Client: Which surface does my nanobody cover on its target, the 8-oxo-dGTP diphosphatase MutT from the Patescibacteria group?

The target sequence is: MFSMKRVAVAVIQHPENGRFLLVSSTSAYGEFTGFLYPPGGEIEEGETKQDALRRELREELDLEIEPIREIAETPGDVEGQITYWWECRVISGELKKSEELDNAGWFLREEMRELNIWPATEAFFREYIDVPRVVKEKEKV

The starting nanobody is: QVQLQESGGGLVQPGGSLRLSCAASGTTSGLGAMGWYRQAPGKERELVASILVFGTTYYAESVEGRFTISRDNVKNTLYLQMNSLKPEDTAMYYCRDISSNSWGQGTQVTVSS

The two are predicted to dock like this:
């Protein structure tokens, strides 16, 4: 049995203008070159999801963040990957992308429909952002 | 197009309370990210509070601990509970649907003895 690759990503929405923080990786090739997704990365052995998110946002974007809640758990874009989607907010720092990223920026949801977005990210936004907000998931559990 | 209607403004004594409401119509998807903004005479319009898509709230430092933003997605209504009001809170208050960049007409709040 192969072990699952566990990835955590930070869904961050700007408090004044509602834009979402998205990045693209320098390591993407082929048809996925330049594709956007929420920042994050692989959860390391012995690391909580929250600690992985704090570490990745510091490393990739020079941001201090607060993980607030897990929104969803979905299959990733790669076989054997599971993605944990977490609402987070920026505590401090100025956005500064690392050498690992091609792009980092704030995008309106409507702008994203004209951009290249990873399939799992597009699916997440369709299900959890574009659908009517009658659900407060943690309150219902 | 989303249409927004504020209500609940008025004249109140310092230390008093008001609850602003913002009824939204023209949307089929419920309320997304929403905010309350205010503009005092001679000043720029400023964010007072926002509530984001998943329910996280933000407050201007000047109102933190005194004001509470909330959202009812069944009624498509945004609220601002304003407690411990000060003369400095006197302004026209505007509701905004951030996703559609739609604004209400505003409701006046006046805090005066």
């Amino acid at each position: 049995m192969f072990s699952m690759k566990r990835v955590a990503v930070a869904v961050i929405q700007h408090p004044e203008n509602g834009r979402f923080l998205l990045v693209s990786s320098t390591s993407a090739y082929g048809e996925f070159t330049g594709f956007l997704y929420p920042p994050g990365g692989e959860i390391e052995e012995g690391e909580t999801k929250q600690d992985a998110l704090r570490r990745e946002l510091r490393e990739e974007l020079d941001l201090e963040i607060e993980p607030i809640r897990e929104i969803a758990e979905t299959p990733g874009d790669v076989e054997g990957q599971i993605t944990y989607w977490w609402e987070c907010r920026v505590i401090s720092g100025e956005l500064k992308k690392s050498e690992e990223l091609d792009n980092a920026g704030w995008f309106l949801r409507e702008e994203m429909r004209e951009l290249n977005i990873w399939p799992a990210t597009e699916a997440f936004f369709r299900e959890y952002i574009d659908v009517p907000r009658v659900v407060k998931e943690k309150e219902k559990v | 197009q989303v249409q927004l209607q504020e209500s609940g403004g008025g004249l109140v004594q310092p230390g008093g309370s008001l609850r602003l409401s913002c009824a939204a119509s023209g949307t089929t998807s419920g309320l997304g990210a929403m905010g309350w903004y205010r503009q005092a005479p001679g000043k720029e319009r400023e964010l007072v509070a926002s509530i984001l898509v998943f329910g996280t709230t933000y407050y201007a430092e000047s109102v933190e601990g005194r004001f509470t933003i909330s959202r009812d997605n069944v009624k498509n209504t945004l609220y601002l509970q304003m407690n411990s009001l000060k003369p400095e809170d006197t302004a026209m208050y505007y509701c905004r649907d951030i996703s559609s960049n739609s604004w209400g007409q505003g409701t006046q709040v006046t805090v005066s003895s």

Consultant: It covers several strands, an adjoining loop and the end of a helix, mainly through CDR2. Numbering runs sequentially along each chain, without an antibody scheme. All structures and effects here are computed predictions, unconfirmed by experiment. Each mutant is compared with the baseline, the best design so far.

Client: What about S29→T with Y58→N in the binder? S29 in CDR1 grazes target D130, P132 and R133, while Y58 in CDR2 rests on target P15 and R89.

Consultant: This mutant is inferior by the score, so the baseline stays. T29 still only skims the target. N58 keeps P15 but loses R89, although binder T57 gains a backbone hydrogen bond to that arginine. Asparagine may be a poor substitute for a broad ring.

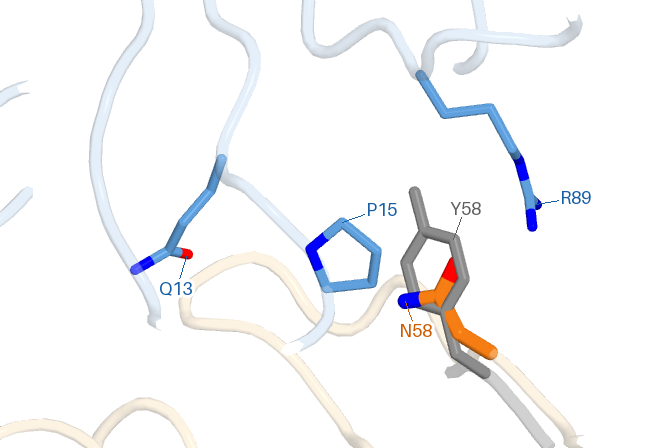
Y58→N near target Q13, P15 and R89, with the old side chain gray, the new one orange and target residues blue. Only one of the repeated predictions is pictured each time, with dashes for its possible hydrogen bonds; a bond that most other predictions lack is treated as absent in the text.

Client: And F54→Q with R96→M? F54 in CDR2 lies against target I71, E87, Y128 and I129, its backbone bonding to R69. R96 in CDR3 hydrogen-bonds to the backbone of target E16.

Consultant: The pair is predicted to be severely damaging, and no reliable pose emerges. Glutamine may suit that largely hydrophobic patch poorly, and methionine cannot donate arginine's side-chain hydrogen bond.

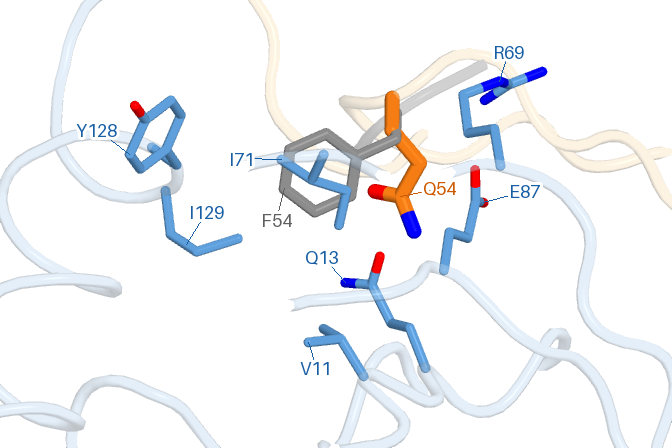
F54→Q overlaid on the baseline pose, near target I71, E87, Y128 and I129.

Client: Take S29→F, G30→P and G32→I in CDR1, with S99→A in CDR3. Only S29 touches the target, and lightly.

Consultant: The predicted effect is positive, and all four enter the baseline. The pose shifts, and I32 hydrogen-bonds through its backbone to target Q13. P30 brushes target I129, D130 and V131, A99 grazes target L108, and F29 has no stable partner. Replacing two glycines may stiffen the loop usefully, but no edit is isolated.

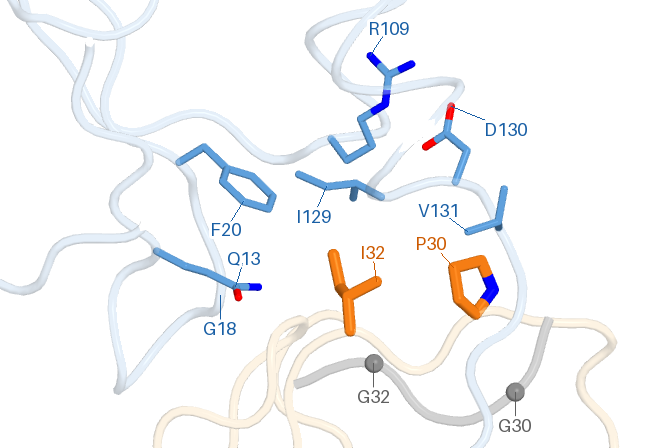
G30→P and G32→I near target Q13, F20, I129 and D130, with the old binder overlaid on the new pose.

Client: How about G55→Q with I98→H? G55 in CDR2 makes no lasting contact, and I98 in CDR3 leans on target E16 and N17.

Consultant: By the model, this mutant is far less likely to bind. Its placement is uncertain, though histidine may fit that target loop less well than isoleucine.

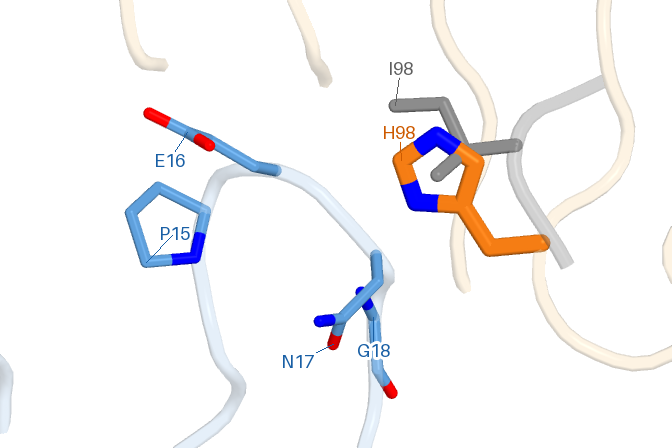
I98→H beside target P15, E16 and N17.

Client: What of L52→Q with G55→Y? L52 in CDR2 sits against target Q13 and P15, while G55 has no partner.

Consultant: I expect a much weaker binder, as the model finds no dependable pose. A polar amide may cover the proline less well than leucine, or tyrosine may crowd the loop.

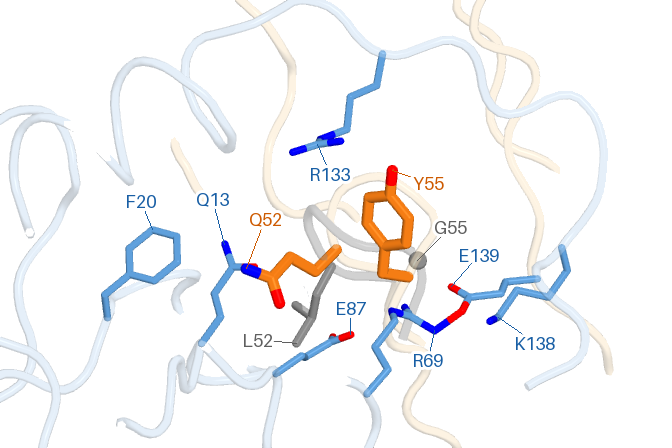
L52→Q and G55→Y overlaid on the baseline pose, near target Q13, R69 and E87.

Client: Consider S50→G, F54→W, T56→L and I98→T. In CDR2, S50 bonds to the backbone of target P15, F54 occupies its patch, and T56 touches target I68 and hydrogen-bonds to E87. I98 meets target E16 and N17.

Consultant: The predicted effect is strongly negative, with no convincing pose. Two hydrogen-bonding hydroxyls disappear and the ring grows, any of which could matter.

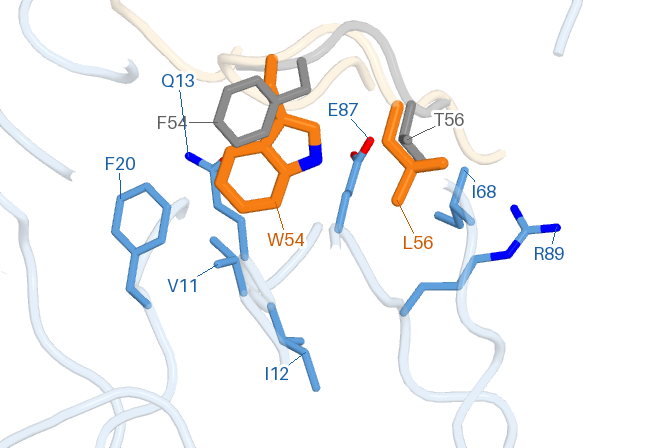
F54→W and T56→L overlaid on the baseline pose, near target V11, I68 and E87.

Client: And I32→Q, I51→Y, L52→H and R96→N? I32 bonds to target Q13, L52 covers Q13 and P15, and R96 bonds to target E16. I51 in CDR2 has no steady contact.

Consultant: By the score, this is far inferior, and its pose is unresolved. More polar side chains at binder positions 32 and 52 may weaken packing, while asparagine probably lacks arginine's reach.

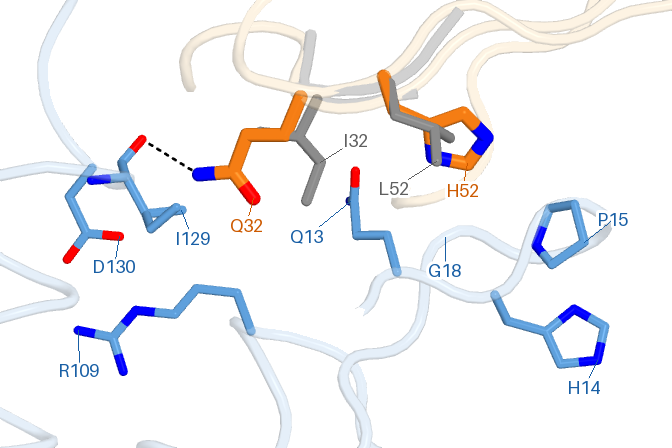
I32→Q and L52→H near target Q13, P15 and I129.

Client: What about I32→L, F54→W, G55→A and Y58→G? I32 bonds to target Q13, F54 covers the patch around target I71, G55 is free, and Y58 meets target P15 and R89.

Consultant: Together they are predicted to be very damaging, leaving no trustworthy pose. Glycine gives up the tyrosine's packing surface, and tryptophan may be too bulky.

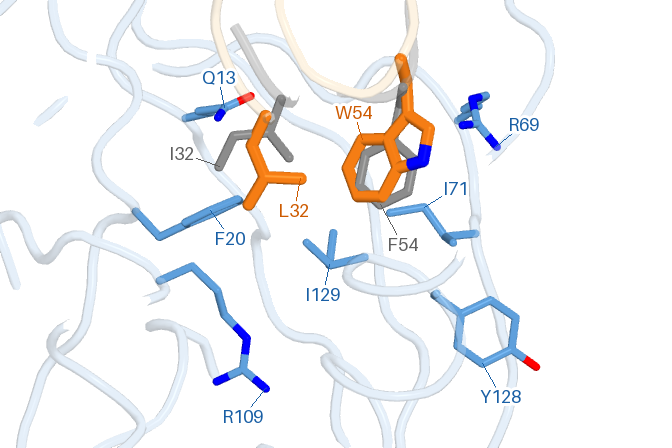
F54→W and I32→L near target Q13, F20, I71 and I129.

Client: Suppose we take F54→E with G55→H. F54 contacts target I71, E87, Y128 and I129, and G55 holds nothing.

Consultant: Binding becomes much less likely, by the model, which cannot place the nanobody reliably. Glutamate would put a charge among hydrophobic residues and near target E87, a plausible double penalty.

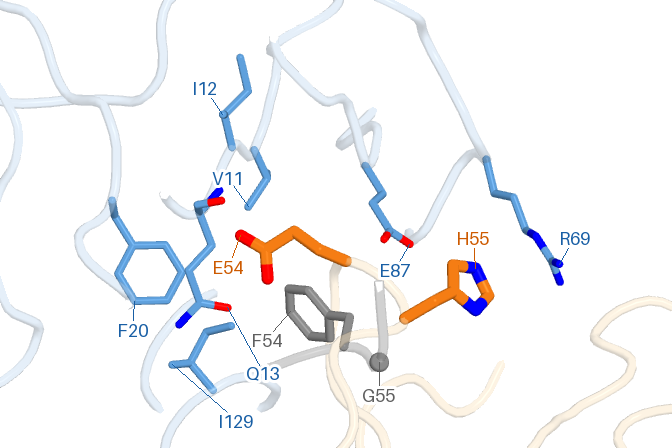
F54→E and G55→H near target V11, R69, E87 and I129.

Client: How do I32→T, T56→S, T57→Q and Y58→P fare? I32 bonds to target Q13, T56 meets target I68 and E87, T57 grazes target R89, and Y58 lies on R89 and P15.

Consultant: This is expected to be a far weaker binder, with no settled pose. Serine keeps a hydroxyl but loses a methyl, and proline removes the aromatic ring and may distort the backbone.

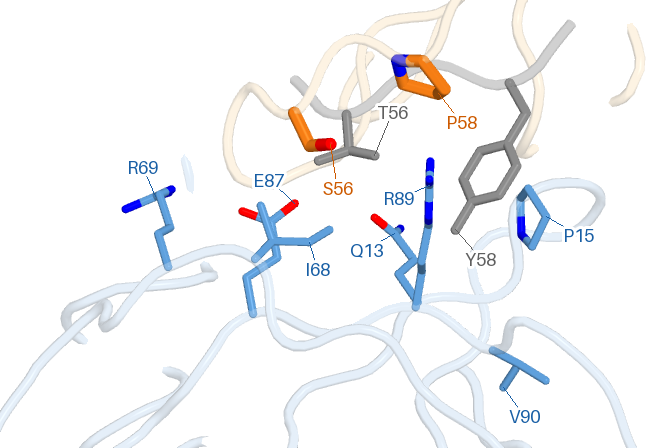
T56→S and Y58→P near target P15, I68, E87 and R89.

Client: And G55→D with N101→D in CDR3? Neither original residue holds a steady contact.

Consultant: The pair is predicted to be advantageous and joins the baseline. Neither aspartate gains a stable partner, and binder F54 loses its packing on target Y128, so contacts do not explain the gain.

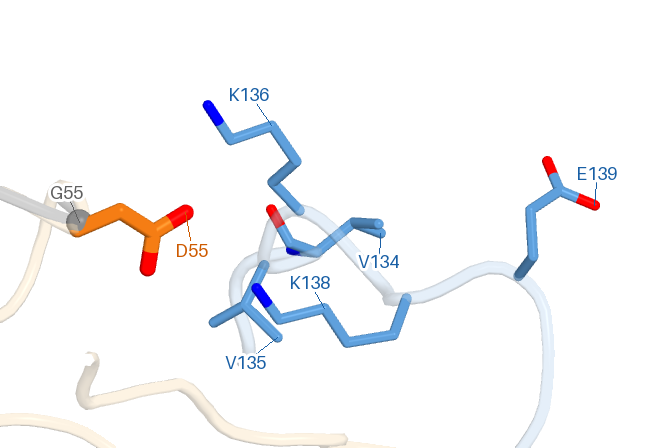
G55→D with target V134, V135, K136, K138 and E139.

Client: What about T56→A with Y58→G? T56 engages target I68 and E87, and Y58 covers target P15 and R89.

Consultant: The mutant is greatly inferior by the score and has no credible pose. Removing a hydroxyl and a ring together probably leaves CDR2 with too little grip on the strands and loop.

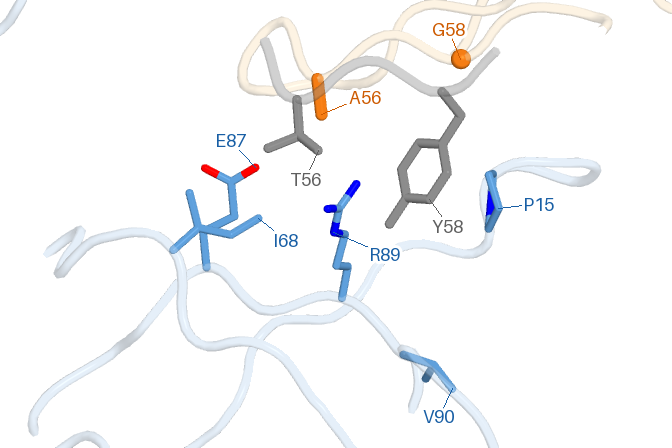
T56→A and Y58→G near target P15, I68, E87 and R89.

Client: Then F54→S with T57→L? F54 now lies on target I71, E87 and I129 and bonds to R69, while T57 just reaches target R89.

Consultant: Here the predicted effect is sharply negative, and the pose is uncertain. Serine is probably too small and polar to cover the patch, though leucine may contribute.

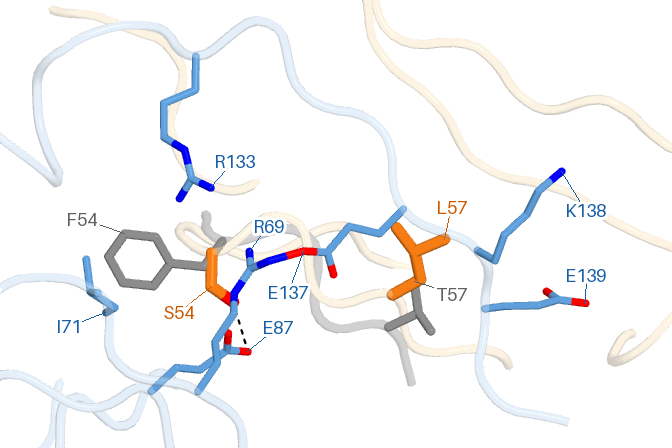
F54→S and T57→L near target R69, I71 and E87.

Client: Consider I32→T, F54→M, D55→Y and I98→F. I32 bonds to target Q13 and now touches F20, F54 occupies its patch, D55 is unpaired, and I98 meets target N17.

Consultant: A much weaker binder is expected, without a reliable pose. Methionine is hydrophobic but lacks a flat ring, although four simultaneous edits obscure the cause.

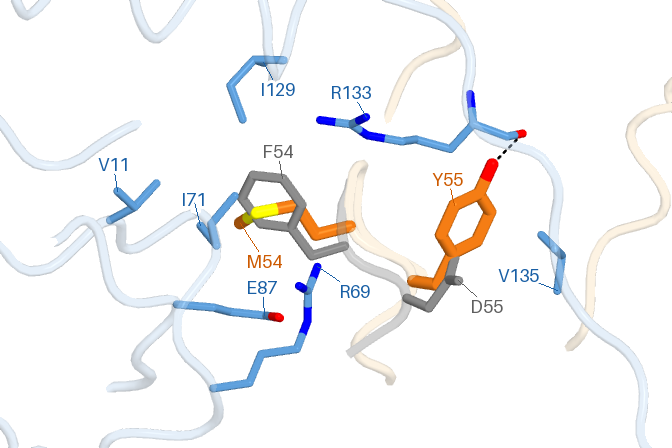
F54→M and D55→Y near target R69, I71, E87 and I129.

Client: What of F29→S with F54→Y? F29 now rests on target P132, and F54 on target I71, E87 and I129.

Consultant: These are predicted to be highly damaging, and no clear pose remains. The patch may have no room for tyrosine's hydroxyl, or losing the CDR1 ring may be responsible.

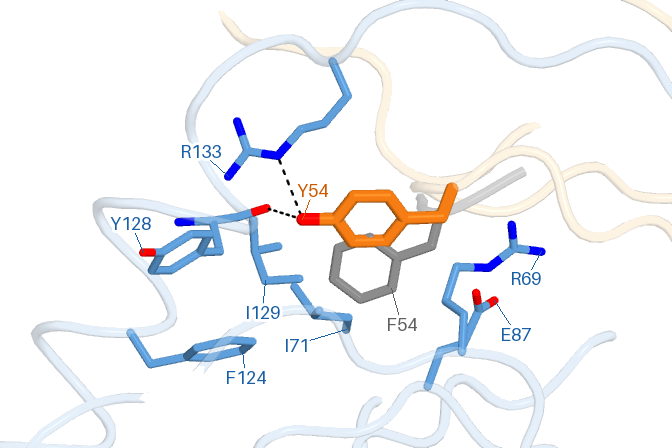
F54→Y near target I71, E87, F124, Y128 and I129.

Client: And T28→D with L52→I? T28 in CDR1 has no stable contact, and L52 sits on target Q13 and P15.

Consultant: This mutant is superior by the score, and both edits are kept. D28 is unpaired, and I52 retains leucine's partners. Binder F29, I32 and F54 gain packing on target R113, I129 and V11 respectively. Binder S50 loses its bond to target P15, and T56 its contact with target I68. Isoleucine's different branching may reseat the loops, but the aspartate could matter too.

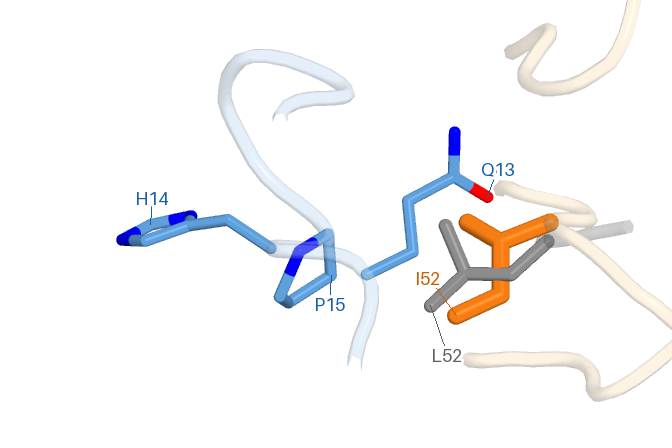
L52→I beside target Q13, H14 and P15.

Client: Which design is best overall?

Consultant: That one, carrying T28→D, S29→F, G30→P, G32→I, L52→I, G55→D, S99→A and N101→D. Its modelled interface is confident, and it is expected to be a far stronger binder than the start.

Its sequence is: QVQLQESGGGLVQPGGSLRLSCAASGTDFPLIAMGWYRQAPGKERELVASIIVFDTTYYAESVEGRFTISRDNVKNTLYLQMNSLKPEDTAMYYCRDIASDSWGQGTQVTVSS

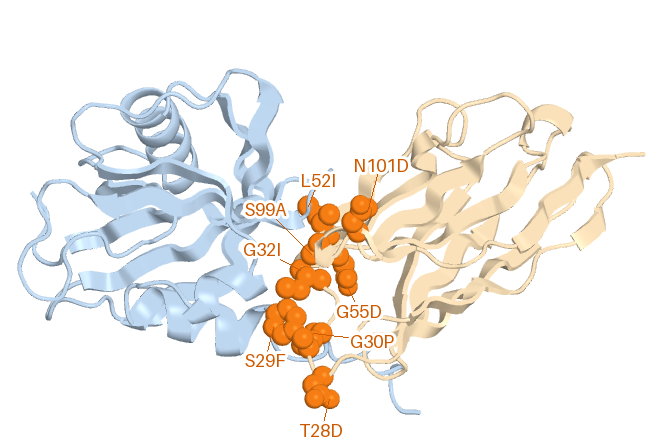
The final complex, with the target pale blue, the binder pale orange and side chains that differ from the start as orange spheres.

Client: So what does this target want from a binder?

Consultant: The predictions favor hydrophobic packing edged with hydrogen bonds. Binder F54 is central, contacting target V11, I71, E87, F124, Y128 and I129, with a backbone bond to R69. Binder V53 bonds through its backbone to target Q13, and T56 bonds to target E87. Aliphatic I52 and aromatic Y58 cover target P15, while I98 meets target N17.

In CDR1, the model favors nonpolar side chains: F29 against target R109 and R113, P30 against D130, and I32 against F20, R109 and I129. Aspartates are accommodated at binder positions 28, 55 and 101, without steady contacts. Binder R71 lies near target R133, a possible repulsion that no mutant addresses.

Since every mutant combines edits, the cautions are inferences. The predictions argue against replacing binder F54, even with another aromatic, putting polar residues at 32 or 52, or stripping away the T56 hydroxyl and the Y58 ring.